Q: The target is a nucleotide kinase, with this sequence: MNALDTQVGGSHYKNMRFQPIELISLLGLDFFQGNVVKYVSRHHEKGGREDLDKARHYCQLAMSYGYGRERLPTKAQTARIAVFVSMNSLPAYTAKRFSRLISEGLMCRNWDLAMEIIDEITQGYDAQACSTDN

The starting minibinder is: MSANQEARRFAIQFLEEVLKELAESDGDDDETNEDYRLLAEDLRFLQRMQEEEEERSESNEADDEADEADQ

In silico complex, binder last:
Amino acid sequence: MNALDTQVGGSHYKNMRFQPIELISLLGLDFFQGNVVKYVSRHHEKGGREDLDKARHYCQLAMSYGYGRERLPTKAQTARIAVFVSMNSLPAYTAKRFSRLISEGLMCRNWDLAMEIIDEITQGYDAQACSTDN
Amino acid sequence: MSANQEARRFAIQFLEEVLKELAESDGDDDETNEDYRLLAEDLRFLQRMQEEEEERSESNEADDEADEADQ
């Protein structure tokens, strides 16, 4: 039971984080797309570089095993992606790219583009880590 | 300050546009109403976060006098 947190008390609304599983369900993402969203959205809080590597690997698996039709999110779905970004305090290097990763990469099933965007996110992660090492 | 504030501001502006479009829609009443309700709640939530961030940085202790009407 992972941060699904039901700190219901109602005493402060900060407990109403928008979880990756909720976004995955709302967008109807498949197993591969969903795992990409999960790992990219949490890497800064948990697995760091390793999570980004896993996300990239799921894109490679989707190229081999995934099926389905490309599609675009509706405007309502696109708005929910933006809400997700704002509620989860994604790092700038991720937040700038998250909507495009989902809509143009994952949902359009453009796996090369998705991996390119993940590589850009990984570069931002690495650059941030290096700058503290100055 | 930069990325989080920009993301929130962008989300608020985008939600306002989508809500306007949904309000003008004459499609399925139940599904359109549900989308509208969910997005409107998101908008209010983000606006309140923005307001609280402003009040907190201005530290005007009196602000939590808590609905004097509630007494």

A: Every structure described here, and every gain, loss or lack of change in affinity, is computed rather than measured.

Q: What happens with phenylalanine in place of the binder's Leu15 and valine in place of Leu39?

A: Predicted affinity is lower, so the starting design remains the parent. The positions lie in the binder's first and second helices, respectively. Neither design can be placed reliably on the target, so contacts offer no explanation.

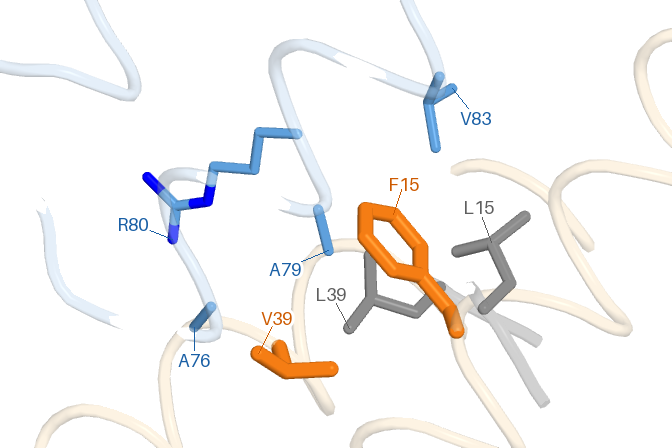
Phenylalanine at 15 and valine at 39, with old side chains gray, new ones orange, and target Ala76, Ala79, Arg80 and Val83 blue. Here and below, any dashes link polar atoms that lie close in one sampled model; the description keeps to bonds found in a majority of the models.

Q: What about asparagine in place of Ala3, glutamine in place of Phe14 and tyrosine in place of Phe45?

A: Predicted affinity is higher, and this becomes the parent. A defined interface appears: Asn3 rests against target Ala92, Gln14 against target Ala79 and Ala82, and Tyr45, on the second helix, against target Tyr13 and Met87. Each substitution adds polarity, which may suit partly exposed sites, but none can be credited alone.

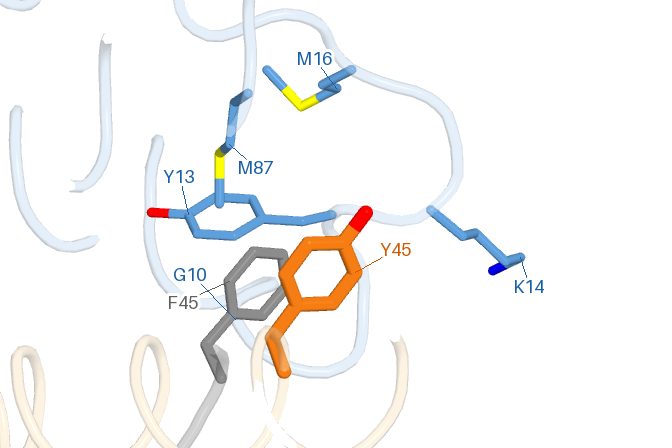
Tyrosine in place of Phe45, with target Tyr13, Met16 and Met87.

Q: And alanine in place of Leu38, with isoleucine in place of Leu46?

A: This is expected to be a weaker binder, and its placement becomes uncertain. In the parent's second helix, Leu38 grazes target Arg80, and Leu46 grazes target Val83, Ser86 and Met87. Shortening one and changing the other's branching may remove light but useful packing.

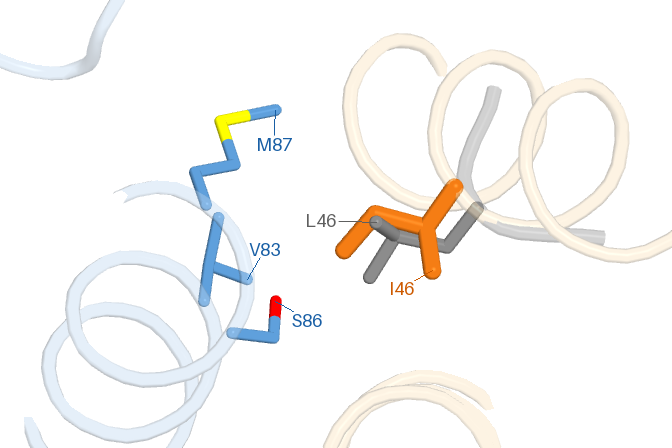
Isoleucine in place of Leu46, with target Val83, Ser86 and Met87.

Q: How about phenylalanine in place of Gln14 and tryptophan in place of Leu39?

A: Predicted affinity is much lower, with no dependable binding mode. The parent's Gln14 lies against target Ala79 and Ala82, and Leu39 against target Ala76 and Arg80. Large rings may hold the helices away from this alanine-rich surface.

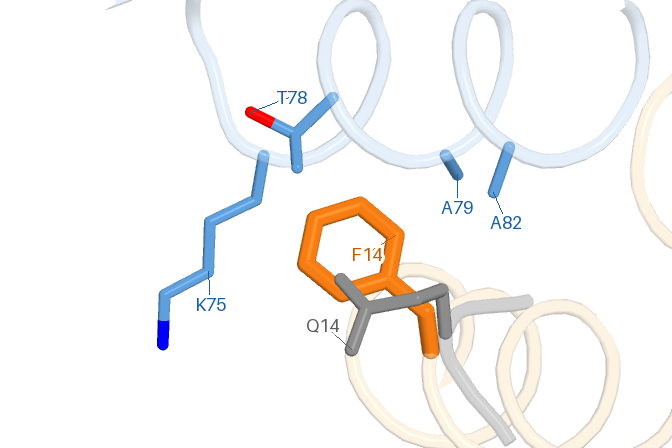
Phenylalanine in place of Gln14, overlaid on the parent's pose, with target Ala79 and Ala82.

Q: What of glutamine in place of Glu21, glutamine in place of Leu39 and histidine in place of Leu46?

A: A much weaker binder is expected, and the model cannot settle on its position. Glutamine lacks the charge for Glu21's salt bridge to target Lys75. Polar groups also replace the leucines facing target Ala76 and Val83, so both charge pairing and hydrophobic packing probably suffer.

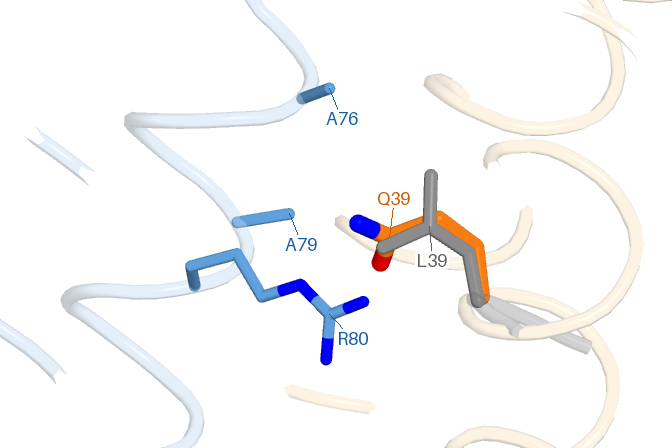
Glutamine in place of Leu39, overlaid on the parent's pose, with target Ala76, Ala79 and Arg80.

Q: And tyrosine in place of Phe10, with aspartate in place of Glu68?

A: This design has higher predicted affinity, and both substitutions carry forward. Tyr10 keeps the ring's contact with target Ala82, while loop residue 68 makes no lasting contact either way. Binder Asp42 newly meets target Val83, which may reflect closer seating of the second helix.

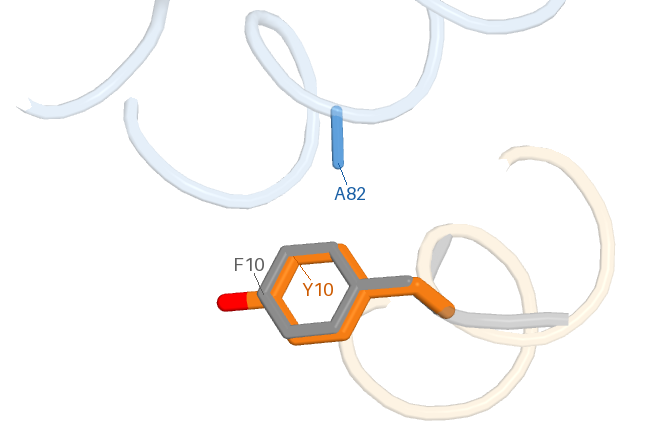
Tyrosine in place of Phe10, with target Ala82.

Q: What comes of glutamine in place of Arg9 and valine in place of Met49?

A: Predicted affinity is lower. Neither position engages the target steadily before or after, so the contacts leave this unexplained.

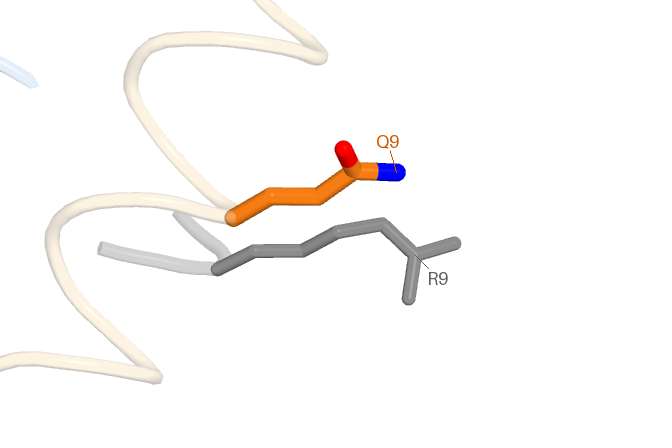
Glutamine in place of Arg9, with no target residue close enough to draw.

Q: What about arginine in place of Asn4 and proline in place of Arg48?

A: It is expected to be a weaker binder. Residue 4 still touches target Ser89, residue 48 stays out of the interface, and binder Asp35 even gains contact with target Ala76. Proline may disturb the second helix, though its effect is not isolated.

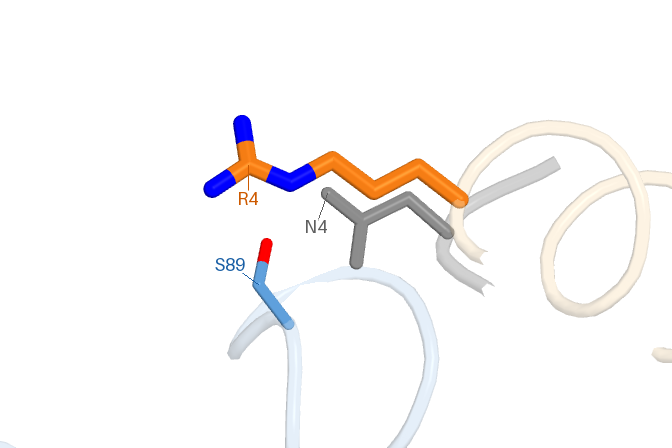
Arginine in place of Asn4, with target Ser89.

Q: And histidine in place of Asn4, tyrosine in place of Ala11 and leucine in place of Tyr45?

A: Predicted affinity is far lower, and the interface is no longer well defined. In the parent, Asn4 meets target Ser89, Ala11 nestles against target Ala82 and Val83, and Tyr45 covers target Met16 and Met87. Tyrosine may be too large at 11, and leucine may cover the methionines less well.

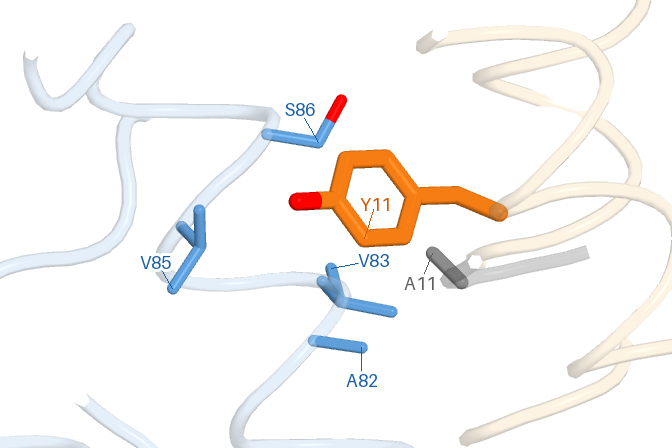
Tyrosine in place of Ala11, with target Ala82, Val83, Val85 and Ser86.

Q: How about valine in place of Met49, serine in place of Glu53 and aspartate in place of Ala69?

A: The prediction is a much weaker binder with no reliable placement. None of these residues holds the target in the parent, so contacts give no reason. Residue 69 is in a loop, but valine and serine are poorer helix formers and might loosen the second helix.

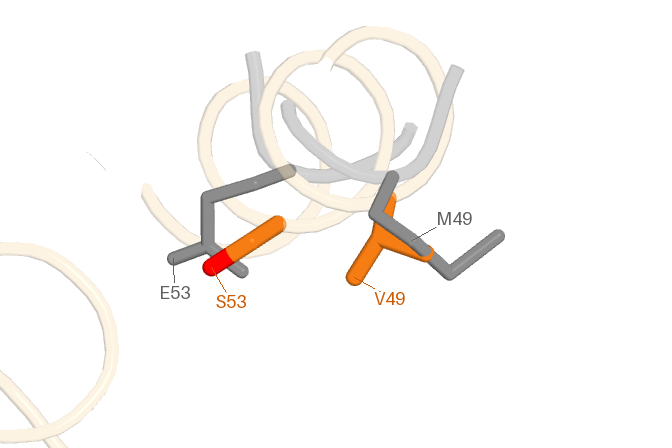
Valine at 49 and serine at 53, with no target residue near enough to show.

Q: What happens with isoleucine in place of Ala7 and serine in place of Glu53?

A: Predicted affinity is lower. Ile7 keeps alanine's contact with target Ser86 and adds Val85 and Ala95, while residue 53 remains uninvolved. However, binder Asn3 loses a hydrogen bond to the backbone of target Leu90, Asn4 leaves target Ser89, and Ala11 leaves target Val83. Those losses may outweigh the new packing, or Ser53 may weaken its helix.

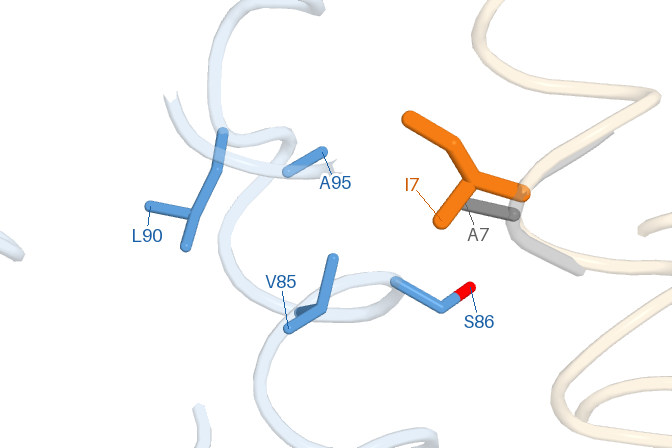
Isoleucine in place of Ala7, with target Val85, Ser86, Leu90 and Ala95.

Q: And valine in place of Leu15, with methionine in place of Arg48?

A: This is expected to be a stronger binder and becomes the parent. Leu15 sits against target Val83, whereas Val15 only brushes Val83 and Ala79. Residue 48 has no steady partner either way, and binder Glu21 loses its packing against target Lys75. These lighter contacts do not explain the gain.

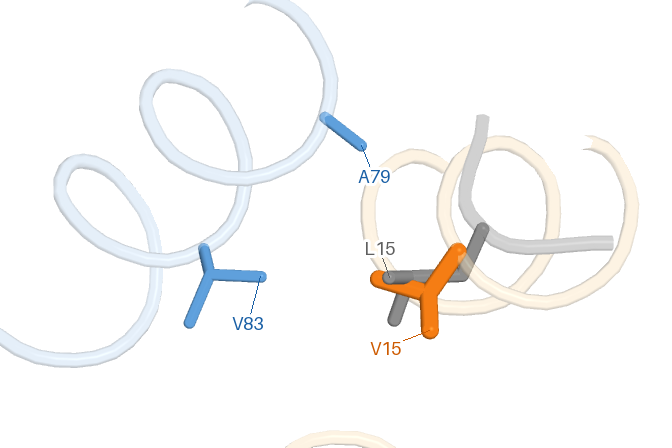
Valine in place of Leu15, with target Ala79 and Val83.

Q: What of valine in place of Ala7, aspartate in place of Gln14 and serine in place of Val18?

A: Predicted affinity is much lower, and the binding mode becomes unclear. Along the parent's first helix, Ala7 meets target Ser86, Gln14 target Ala79, and Val18 target Lys75 and Ala76. Short, polar aspartate and serine probably fit those nonpolar contacts poorly.

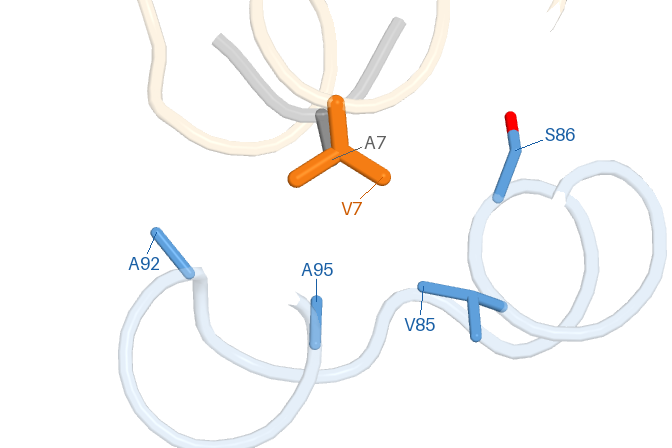
Valine in place of Ala7, with target Val85, Ser86, Ala92 and Ala95.

Q: What about isoleucine in place of both Ala7 and Leu22, glutamine in place of Glu31 and valine in place of Met49?

A: Predicted affinity is higher, and all four carry forward. Ile7 reaches target Val85 as well as Ser86, although Asn4 again leaves target Ser89 and Ala11 leaves target Val83. The other substituted positions make no persistent contact. Added hydrophobic packing may help, but Ile7 and Val49 also appear in designs predicted to be weaker, so context seems to matter.

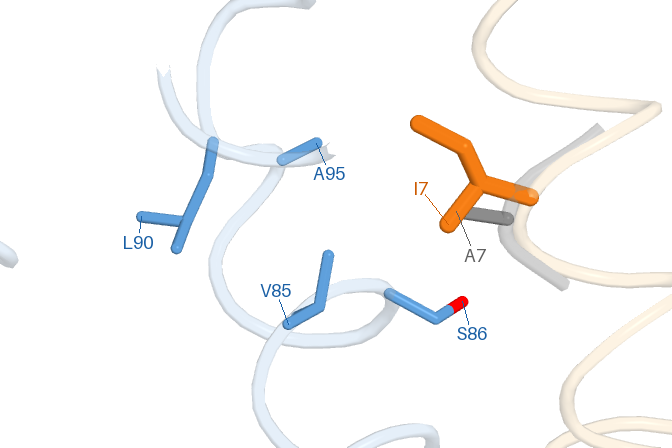
Isoleucine in place of Ala7, with target Val85, Ser86, Leu90 and Ala95.

Q: And aspartate in place of Tyr10, alanine in place of Val18, and phenylalanine in place of both Gln14 and Leu39?

A: A far weaker binder is expected. Phe14 adds target Thr78 and Ala82 to its contacts, and Phe39 adds target Ala79, but Asp10 loses target Ala82 and Ala18 only skims the surface. Binder Glu21 lies against target Lys75 without its salt bridge, while Asp35 and Asp42 lose target Ala76 and Val83, respectively. The new rings may gain contact at their neighbours' expense.

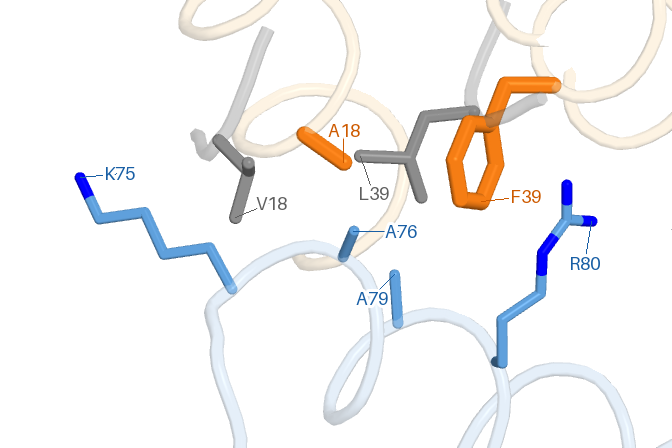
Phenylalanine at 39 and alanine at 18, with target Lys75, Ala76, Ala79 and Arg80.

Q: How about arginine in place of Asn4 and glutamine in place of Leu38?

A: Predicted affinity is about the same, so the parent stays. Gln38 keeps leucine's packing against target Arg80 and adds a hydrogen bond, and Arg4 gains a faint touch on target Ser89. Binder Leu46 loses target Met87, possibly offsetting these gains.

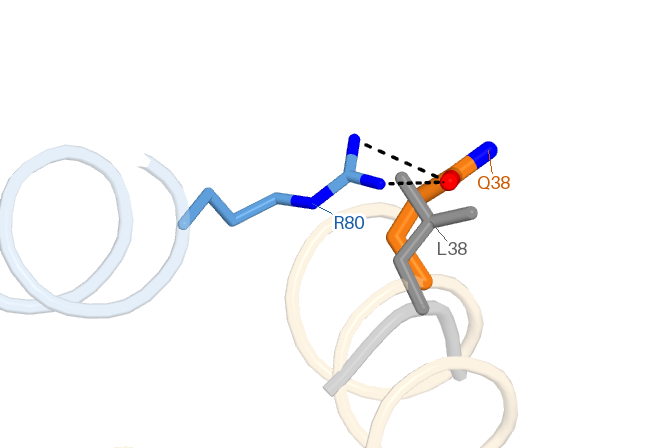
Glutamine in place of Leu38, with target Arg80.

Q: What happens with glutamate in place of Ala11, leucine in place of Val15 and lysine in place of Leu38?

A: Predicted affinity is much lower, with no trustworthy placement. Glutamate brings bulk and charge to Ala11's spot against target Ala82, and lysine may repel Leu38's partner, target Arg80. Leu15, near target Val83, allows a defined interface in earlier parents, making it a less likely main cause.

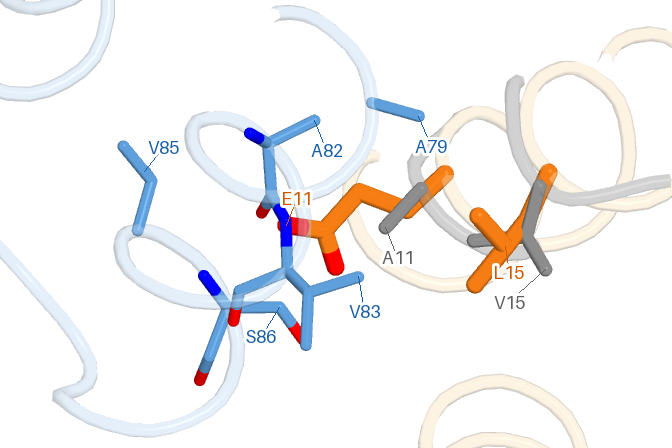
Glutamate at 11 and leucine at 15, overlaid on the parent's pose, with target Ala79, Ala82 and Val83.

Q: And aspartate in place of Glu21, with glutamine in place of Leu38?

A: Predicted affinity is essentially unchanged, and neither is kept. Asp21 preserves the salt bridge to target Lys75, while residue 38 trades packing against target Arg80 for a hydrogen bond, apparently an even exchange.

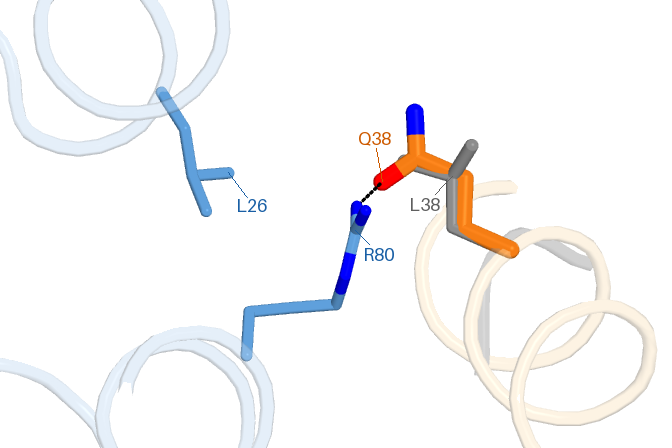
Glutamine in place of Leu38, with target Leu26 and Arg80.

Q: Which design is best overall?

A: The one that adds Ile7, Ile22, Gln31 and Val49 to the inherited Asn3, Tyr10, Gln14, Val15, Tyr45, Met48 and Asp68. Its predicted affinity is far higher than the starting design's, and its interface is modelled with confidence.

Its sequence is: MSNNQEIRRYAIQQVEEVLKEIAESDGDDDQTNEDYRLLAEDLRYLQMVQEEEEERSESNEADDEADDADQ

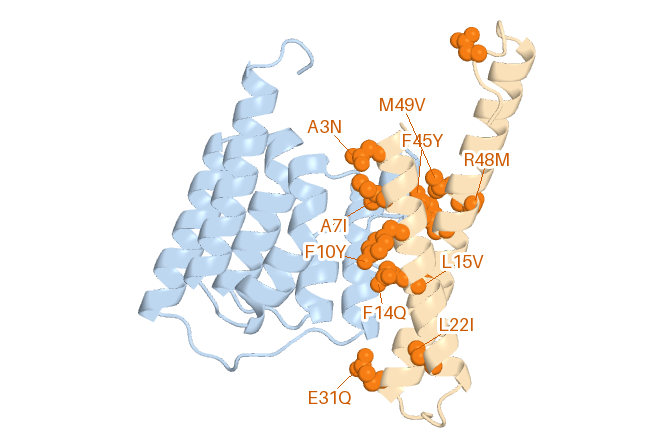
The whole final complex, with the target pale blue, the binder pale orange and side chains that differ from the start as orange spheres.

Q: What does this target want from a binder?

A: The predictions favor two helices lying along the target from Lys75 to Met87, though grouped substitutions make each preference an inference. On the first helix, that means hydrophobic Ile7 at target Val85 and Ser86, aromatic Tyr10 and small Ala11 at target Ala82, neutral Gln14 at target Ala79, and Val18 at target Lys75 and Ala76. Either acidic residue at 21 can pair with target Lys75.

On the second helix, they favor Asp35 and Leu39 at target Ala76, leucine or glutamine at 38 beside target Arg80, and Asp42 in a salt bridge with that arginine. Aromatic Tyr45 and aliphatic Leu46 cover the patch formed by target Met16, Val83 and Met87.

They disfavor designs with bulk or charge at 11, aromatic rings at 14 and 39, smaller residues at 18, lysine at 38 or proline within the second helix. Extra contact at one position does not ensure higher predicted affinity when contacts elsewhere are lost.